Mutating a minibinder against a cyclophilin-like protein

The target, a cyclophilin-like domain-containing protein from Bacillota: MKKMCLGLCLLMIISGCQKQSQNDLSDTYQEDYSHETTNKQNKGDNDMQQLTLTIHHQDFSVTLEDNATVTEFMKYLPMTITMDELHGNEKYYYMNQKLPTNAQSVDFIEAGDLMLFGDNCLVLFYKSFQTSYTYTRLGHVDDVNGFIKQIDSNSLQVNIYQ

The starting binder, 89 residues long: LSEAGKALLEAILKVMRLYLQMVADDPEASEEARKKARRLLEEMKNGSGKFPEFRKKLKKAIEKNAQEAMRAADVYIKKNGIEGFTFAQ

Folding the sequences together gives this model.
């Protein structure tokens, strides 16, 4: 396949046309210096919720983020979906519903990442790579090595439940 | 669609056609891949097949942002059986 360079050229063309003047995410300063969960002695909020993906009759737990998107997403479980392949590194599914979003630059995707693209596209990554795309994080598969062994280039049926 | 959005639409379509032409002319590509690329090029030229529906989806994606548009193009090419096309990584 002699087409890898074409993808880079395409990306540059689109970026040039976009030219948005950024109003960036300026609050970068504030990122956080350590903003860990201080002071939270209760339980719930920082307890890591999990869901289960069943793929080829094997169960994989996913540790979820604590955000509004996950809270709304959980209301649609259980679900059984067929995820399609894209790019050799992800399975995706367009939901009929829209979720709240907080898309941010992630810079680096890890295999096992579960993300929302846009407001309705569920994405399950099975390879690690750099990206300039923005996603809302949903969670991460706990047993990445076992998970990626179940993945090939075909569409993937996934049962998702809590 | 704004003027910038129309320009982005045409740029994405032009890049898609250039890629498909490259596949169609690639002697190392399988005969099946070359046939699919030529068929898709003809559908884009004539406004036939699933291209009119895709064009509507692409316009809506552009109204959201460029990443939505790039993903829509990648999905369309992949669903038509053509490998290796990606705007994003």
């Amino acid at each position: 396949m002699k087409k890898m360079c074409l993808g880079l050229c395409l990306l540059m063309i689109i970026s040039g046309c976009q030219k948005q003047s950024q109003n960036d995410l300026s609050d970068t300063y504030q990122e956080d210096y350590s903003h860990e969960t201080t002071n939270k002695q209760n339980k719930g909020d920082n307890d890591m919720q999990q869901l289960t993906l069943t793929i080829h009759h094997q169960d994989f737990s996913v540790t979820l983020e604590d955000n509004a998107t996950v809270t709304e997403f959980m209301k649609y479980l259980p679900m059984t979906i067929t995820m399609d392949e894209l790019h050799g590194n992800e399975k995706y599914y367009y939901m009929n519903q829209k979720l709240p979003t907080n898309a941010q630059s992630v810079d680096f995707i890890e295999a096992g990442d579960l993300m929302l693209f846009g407001d309705n596209c569920l994405v399950l990554f099975y390879k690690s790579f750099q990206t300039s795309y923005t996603y809302t994080r949903l969670g991460h598969v706990d047993d990445v090595n076992g998970f990626i062994k179940q993945i090939d280039s075909n569409s993937l049926q996934v049962n998702i439940y809590q | 669609l704004s003027e910038a959005g129309k320009a982005l639409l045409e740029a994405i379509l032009k890049v898609m056609r250039l890629y498909l032409q490259m596949v169609a002319d690639d002697p190392e590509a399988s005969e099946e891949a070359r046939k699919k690329a030529r068929r898709l090029l003809e559908e884009m030229k004539n406004g036939s097949g699933k291209f009119p529906e895709f064009r509507k989806k692409l316009k809506k994606a552009i109204e959201k942002n460029a990443q939505e548009a790039m993903r829509a193009a990648d999905v369309y090419i992949k669903k038509n059986g053509i490998e290796g096309f990606t705007f994003a990584q």

The site has two parts. A helical stretch of the target offers Leu6, Leu10 and Ile13 to the binder's first helix and C-terminal loop. Target strands and loops present Leu86, His87, Glu90, Tyr92, Tyr94, Phe117, Tyr133 and Thr134, mainly to the binder's fourth helix.

All structures and binding effects here are computed, not measured. Each variant is made from the baseline, the best design so far, and mutations always refer to the binder.

1. E83P changes a loop glutamate that has no steady contact with the target. Is the variant predicted to gain or lose affinity? Result: It loses a great deal of predicted affinity, cannot be placed reliably on the target, and is dropped. Contacts do not explain this, though proline may restrict the backbone in a way the loop cannot accommodate.

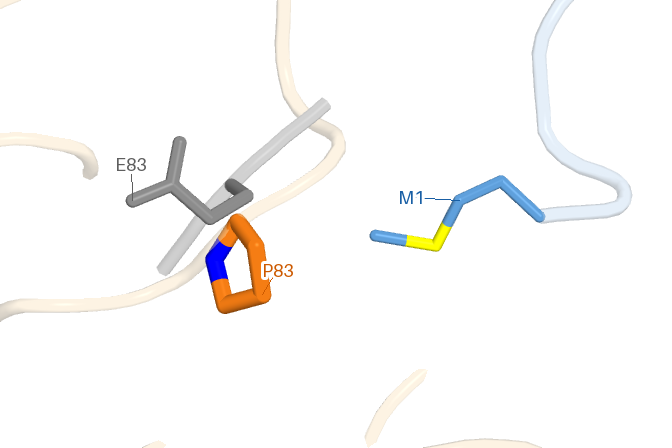
E83P overlaid on the baseline pose near target Met1, with the old side chain gray, the new one orange and the target blue. The close-ups each come from a single predicted structure, whose polar contacts are dashed; only those that persist from model to model count as bonds in the text.

2. N65D puts a negative charge at a loop position that also lacks a steady partner. Which is expected to bind more tightly, variant or baseline? Result: The baseline. Asp65 finds no partner either, the binder shifts, and its Met22 and Phe85 lose their packing against target Leu6 and Leu10. Any cost appears to be indirect.

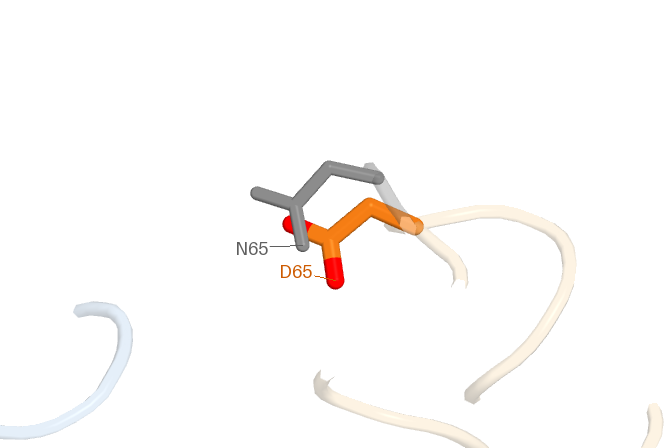
N65D, with no target residue near enough to draw.

3. A66D+E68V+D74N alters the fourth helix, where Ala66 grazes target Gln18, Glu68 rests against target Phe117, and Asp74 packs and hydrogen-bonds with target His87. Is the variant predicted to bind more tightly than the baseline? Result: No, far less tightly. No convincing binding arrangement emerges. A weaker bond to target His87 could contribute, but the three effects cannot be separated.

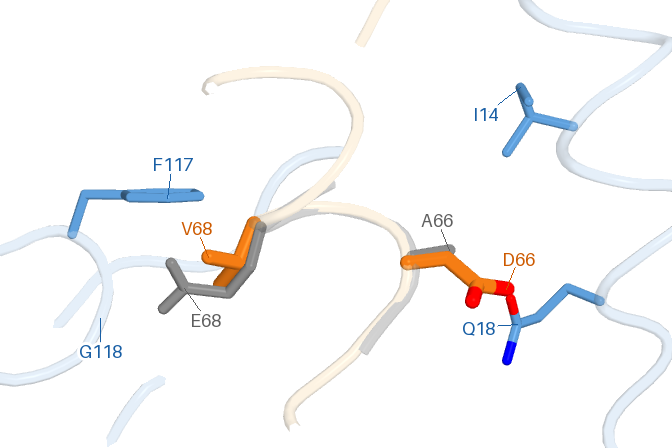
E68V and A66D overlaid on the baseline pose, with target Ile14, Gln18, Phe117 and Gly118.

4. Consider L18K+Q67E+V75F. Binder Leu18 has no steady target contact, while Val75 lies against target Leu86 and Tyr92. Binder Gln67 packs against target Phe117 and Tyr133 and hydrogen-bonds to Ser132 and Thr134. Does predicted affinity rise or fall? Result: It falls steeply, leaving no dependable model of the complex. Glutamate cannot donate hydrogen bonds as glutamine does, which is one possible cause; the added charge at 18 and bulk at 75 are others.

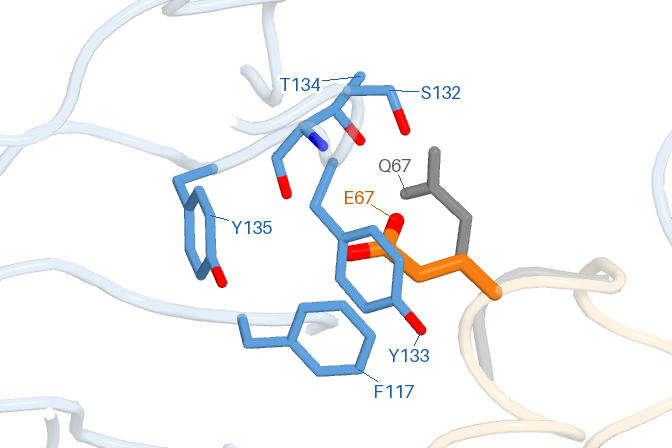
Q67E overlaid on the baseline pose, with target Phe117, Ser132, Tyr133, Thr134 and Tyr135.

5. M22E+V75N+K78F replaces three packing residues: Met22 meets target Leu6, Val75 meets target Leu86 and Tyr92, and Lys78 meets target Glu85 and Leu86. Which has the higher predicted affinity, variant or baseline? Result: The baseline, by a wide margin. The variant's position on the target is uncertain. Polar side chains at 22 and 75 plausibly suit their hydrophobic partners poorly, although no single mutation can be blamed.

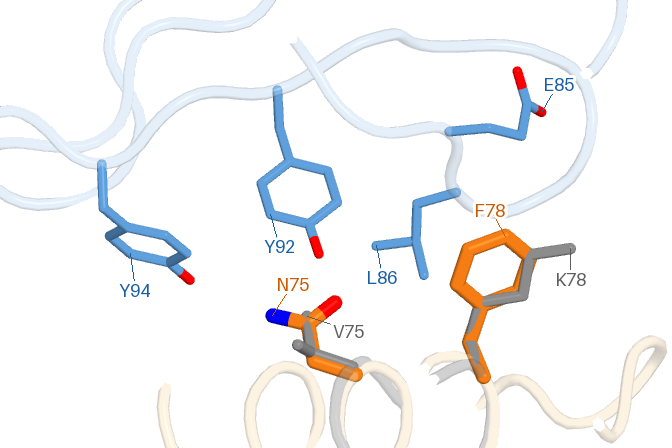
K78F and V75N overlaid on the baseline pose, with target Glu85, Leu86, Tyr92 and Tyr94.

6. K79N replaces a fourth-helix lysine that brushes target Asp84 and Tyr92. Is the variant expected to bind more tightly than the baseline? Result: No, less tightly. Asn79 keeps only the light touch on target Tyr92. Losing a positive charge near target Asp84 may outweigh a new hydrogen bond between binder Gln89 and target Asn89.

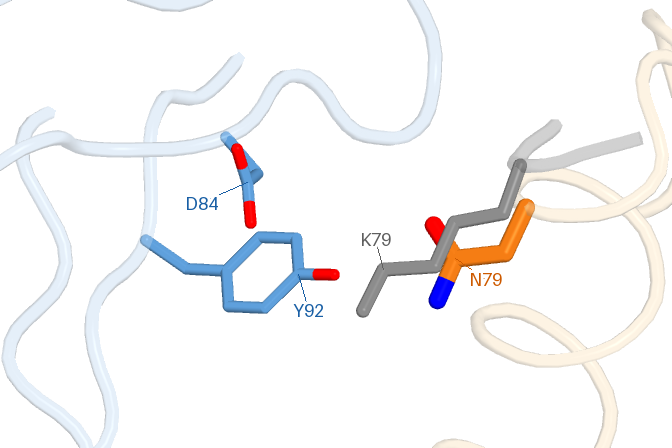
K79N, with target Asp84 and Tyr92.

7. F87L changes a residue in the C-terminal loop whose ring lies against target Leu10 and Ile14. Does the variant gain or lose predicted affinity? Result: It loses predicted affinity. Leu87 only skims target Leu11. The binder shifts, its Tyr19 and Phe85 leave target Leu6 and Leu10, and its Thr86 stops hydrogen-bonding to target His87. The larger ring probably helps seat the loop on the hydrophobic helix.

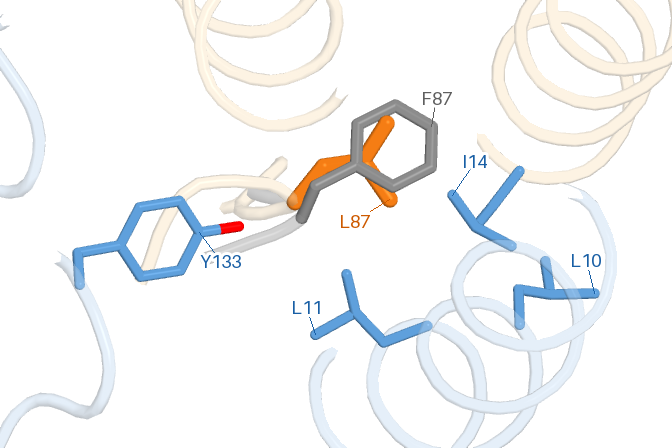
F87L, with target Leu10, Leu11, Ile14 and Tyr133.

8. Q67M replaces the glutamine that packs against target Phe117 and Tyr133 and hydrogen-bonds to the Ser132 backbone and to both backbone and side chain of Thr134. Which is modelled as the tighter binder, variant or baseline? Result: The baseline, by far. The variant has no trustworthy bound position. Methionine is similar in size but lacks the amide, so the hydrogen bonds likely matter, a reading that also fits the variant containing Q67E.

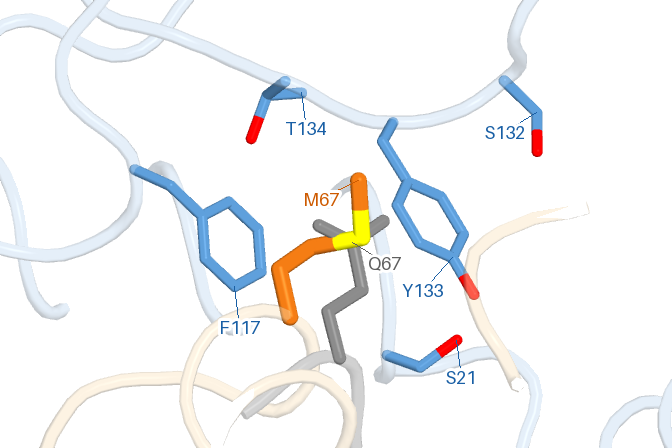
Q67M, with target Ser21, Phe117, Ser132, Tyr133 and Thr134.

9. M22F puts an aromatic ring in the first helix, where methionine contacts target Leu6. Is the variant predicted to bind more tightly than the baseline? Result: No, about as tightly, so Met22 stays. Binder Phe22 packs against the same leucine, suggesting that either hydrophobic side chain serves.

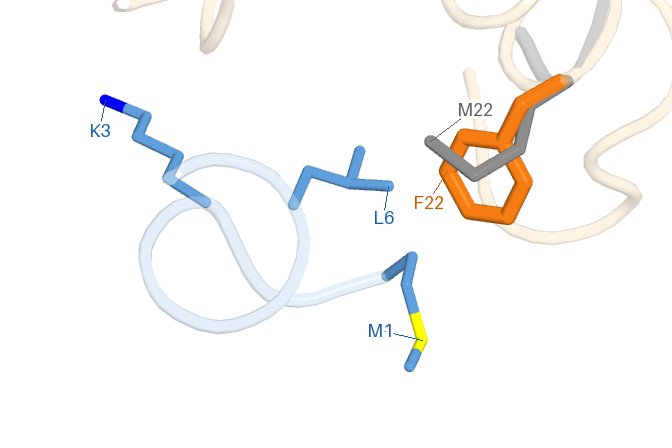
M22F, with target Met1, Lys3 and Leu6.

10. E68R reverses the charge of the residue resting against target Phe117. Is affinity expected to rise or fall? Result: It is expected to fall sharply, and the starting design remains the baseline. The variant cannot be positioned with confidence. Arginine may fit poorly or upset the local charge balance, but the one packing contact does not explain so large an effect.

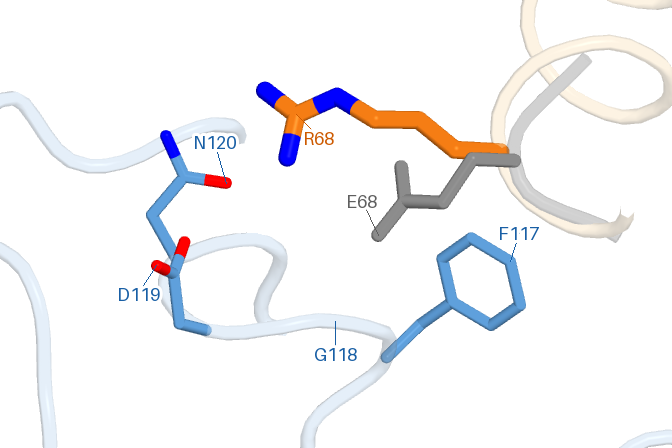
E68R overlaid on the baseline pose, with target Phe117, Gly118, Asp119 and Asn120.

11. N65D+D74E+V75I changes Asn65, which has no steady partner, Asp74, which bonds to target His87, and Val75, which touches target Leu86 and Tyr92. Which is predicted to bind more tightly, variant or baseline? Result: The variant, which becomes the baseline. Glu74 packs and hydrogen-bonds with both target His87 and Tyr133, Ile75 adds target Tyr94 to its contacts, and Asp65 remains unpaired. The binder shifts, giving up packing by its Met22, Glu68 and Phe85. Since N65D alone is unfavorable, the gain probably comes from the extra carbon's reach at 74, 75 or both.

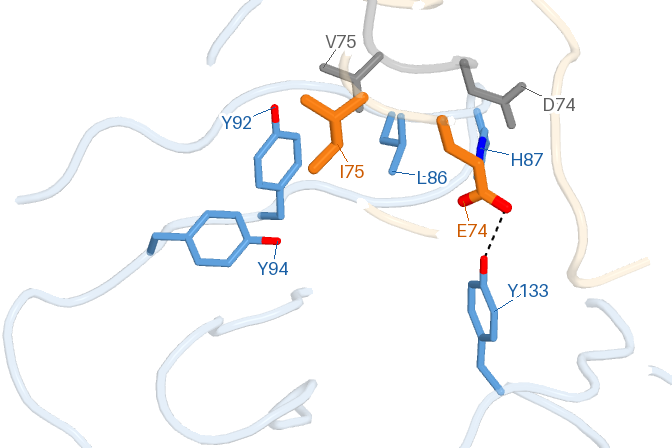
D74E and V75I, with target Leu86, His87, Tyr92, Tyr94 and Tyr133.

12. T86S removes a methyl group from a loop residue that now only grazes target His87. Is the variant expected to bind more tightly than the baseline? Result: Yes, more tightly, and T86S is carried forward. Ser86 touches target His87 just as lightly, but the binder shifts and its Gln89 gains a hydrogen bond to target Asn89. Unbranched serine may let the loop settle more comfortably.

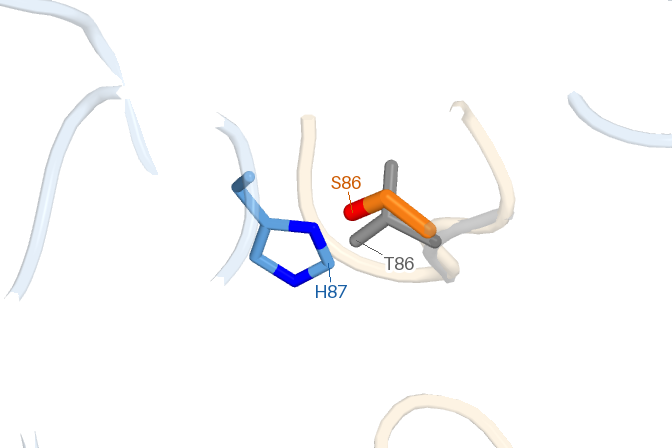
T86S beside target His87, with the previous binder overlaid on the new pose.

13. D65K+E74N+K78N replaces three charged residues. In this baseline, Asp65 hydrogen-bonds to target Gln22, Glu74 bonds to target His87 and Tyr133, and Lys78 lies along target Glu85 and Leu86. Does the variant gain or lose predicted affinity? Result: The predicted loss is large, with no reliable bound arrangement. The shorter asparagines may fall short of their partners, and the charge reversal at 65 could also contribute.

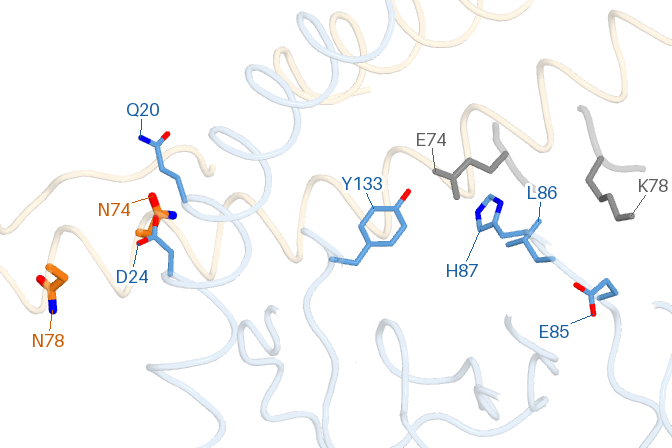
E74N and K78N overlaid on the baseline pose, with target residues including Glu85, Leu86, His87 and Tyr133.

14. Consider D65Q+E68Y+R71Y. Binder Asp65 bonds to target Gln22, while binder Glu68 lightly touches target Phe117, Gly118 and Asp119. Binder Arg71 forms a salt bridge with target Glu90, hydrogen-bonds to Tyr94 and packs against Phe117. Which has the higher computed affinity, variant or baseline? Result: The baseline, by a long way. No credible complex is found for the variant. Tyrosine cannot keep the salt bridge, a likely cost, though R71Y is not tested alone.

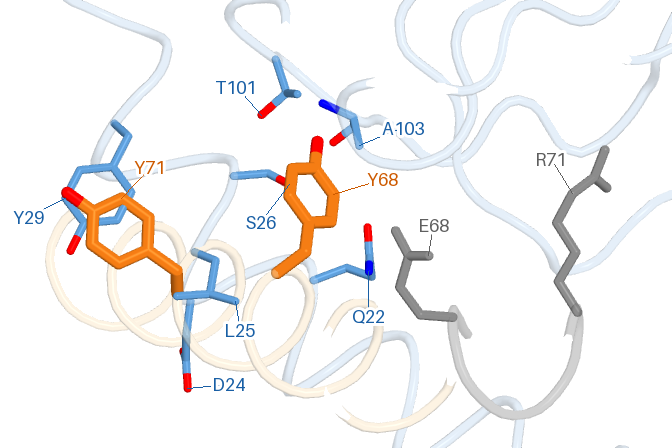
R71Y and E68Y overlaid on the baseline pose, with target residues including Gln22, Asp24, Leu25 and Tyr29.

15. K78Y puts a ring in place of the lysine lying along target Glu85 and Leu86. Is the variant predicted to bind more tightly than the baseline? Result: Yes, more tightly, and it becomes the baseline. Tyr78 keeps both contacts and adds target His87, while a shift returns binder Glu68 to target Phe117. The broad ring probably covers this surface more fully. The earlier loss with the similar K78F may reflect its accompanying mutations or its lack of a hydroxyl.

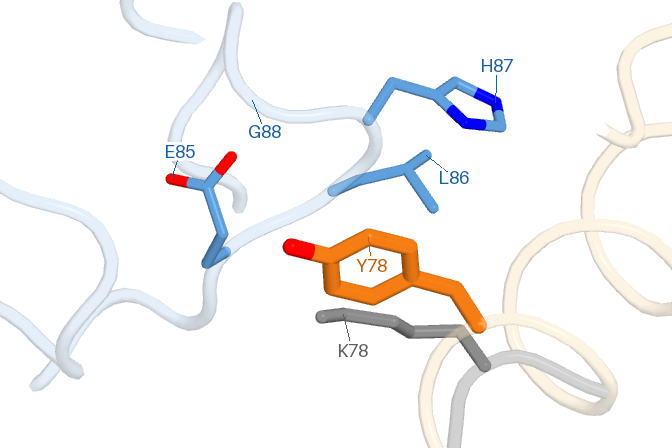
K78Y, with target Glu85, Leu86, His87 and Gly88.

The best design carries N65D+D74E+V75I+K78Y+T86S and is predicted to bind far more tightly than the start, with a confidently modelled interface: LSEAGKALLEAILKVMRLYLQMVADDPEASEEARKKARRLLEEMKNGSGKFPEFRKKLKKAIEKDAQEAMRAAEIYIYKNGIEGFSFAQ

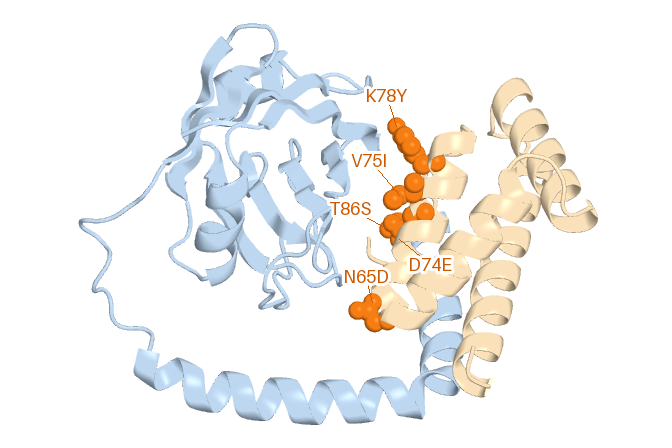
The final complex, with the target pale blue, the binder pale orange and the side chains that differ from the start as orange spheres.

The predictions favor an interface carried by the binder's fourth helix. They favor a glutamine amide at 67 for the target loop around Thr134, and retain arginine at 71 for target Glu90 and Tyr94. Glutamate at 74, bridging target His87 and Tyr133, is favored together with isoleucine at 75 against target Leu86, Tyr92 and Tyr94. Tyrosine at 78 covers target Glu85 through His87. Binder Glu68 is worth keeping, as is Lys79, which forms a salt bridge with target Asp84 in the final model, where binder Lys64 also pairs with target Asp119.

Elsewhere in the binder, the predictions favor serine at 86 and phenylalanine at 87, and accept methionine or phenylalanine at 22. They disfavor methionine at 67, arginine at 68, asparagine at 79, proline at 83, leucine at 87 and N65D on its own. Asparagine at 74, 75 or 78 and tyrosine at 71 also look risky, though that evidence comes only from combined mutations.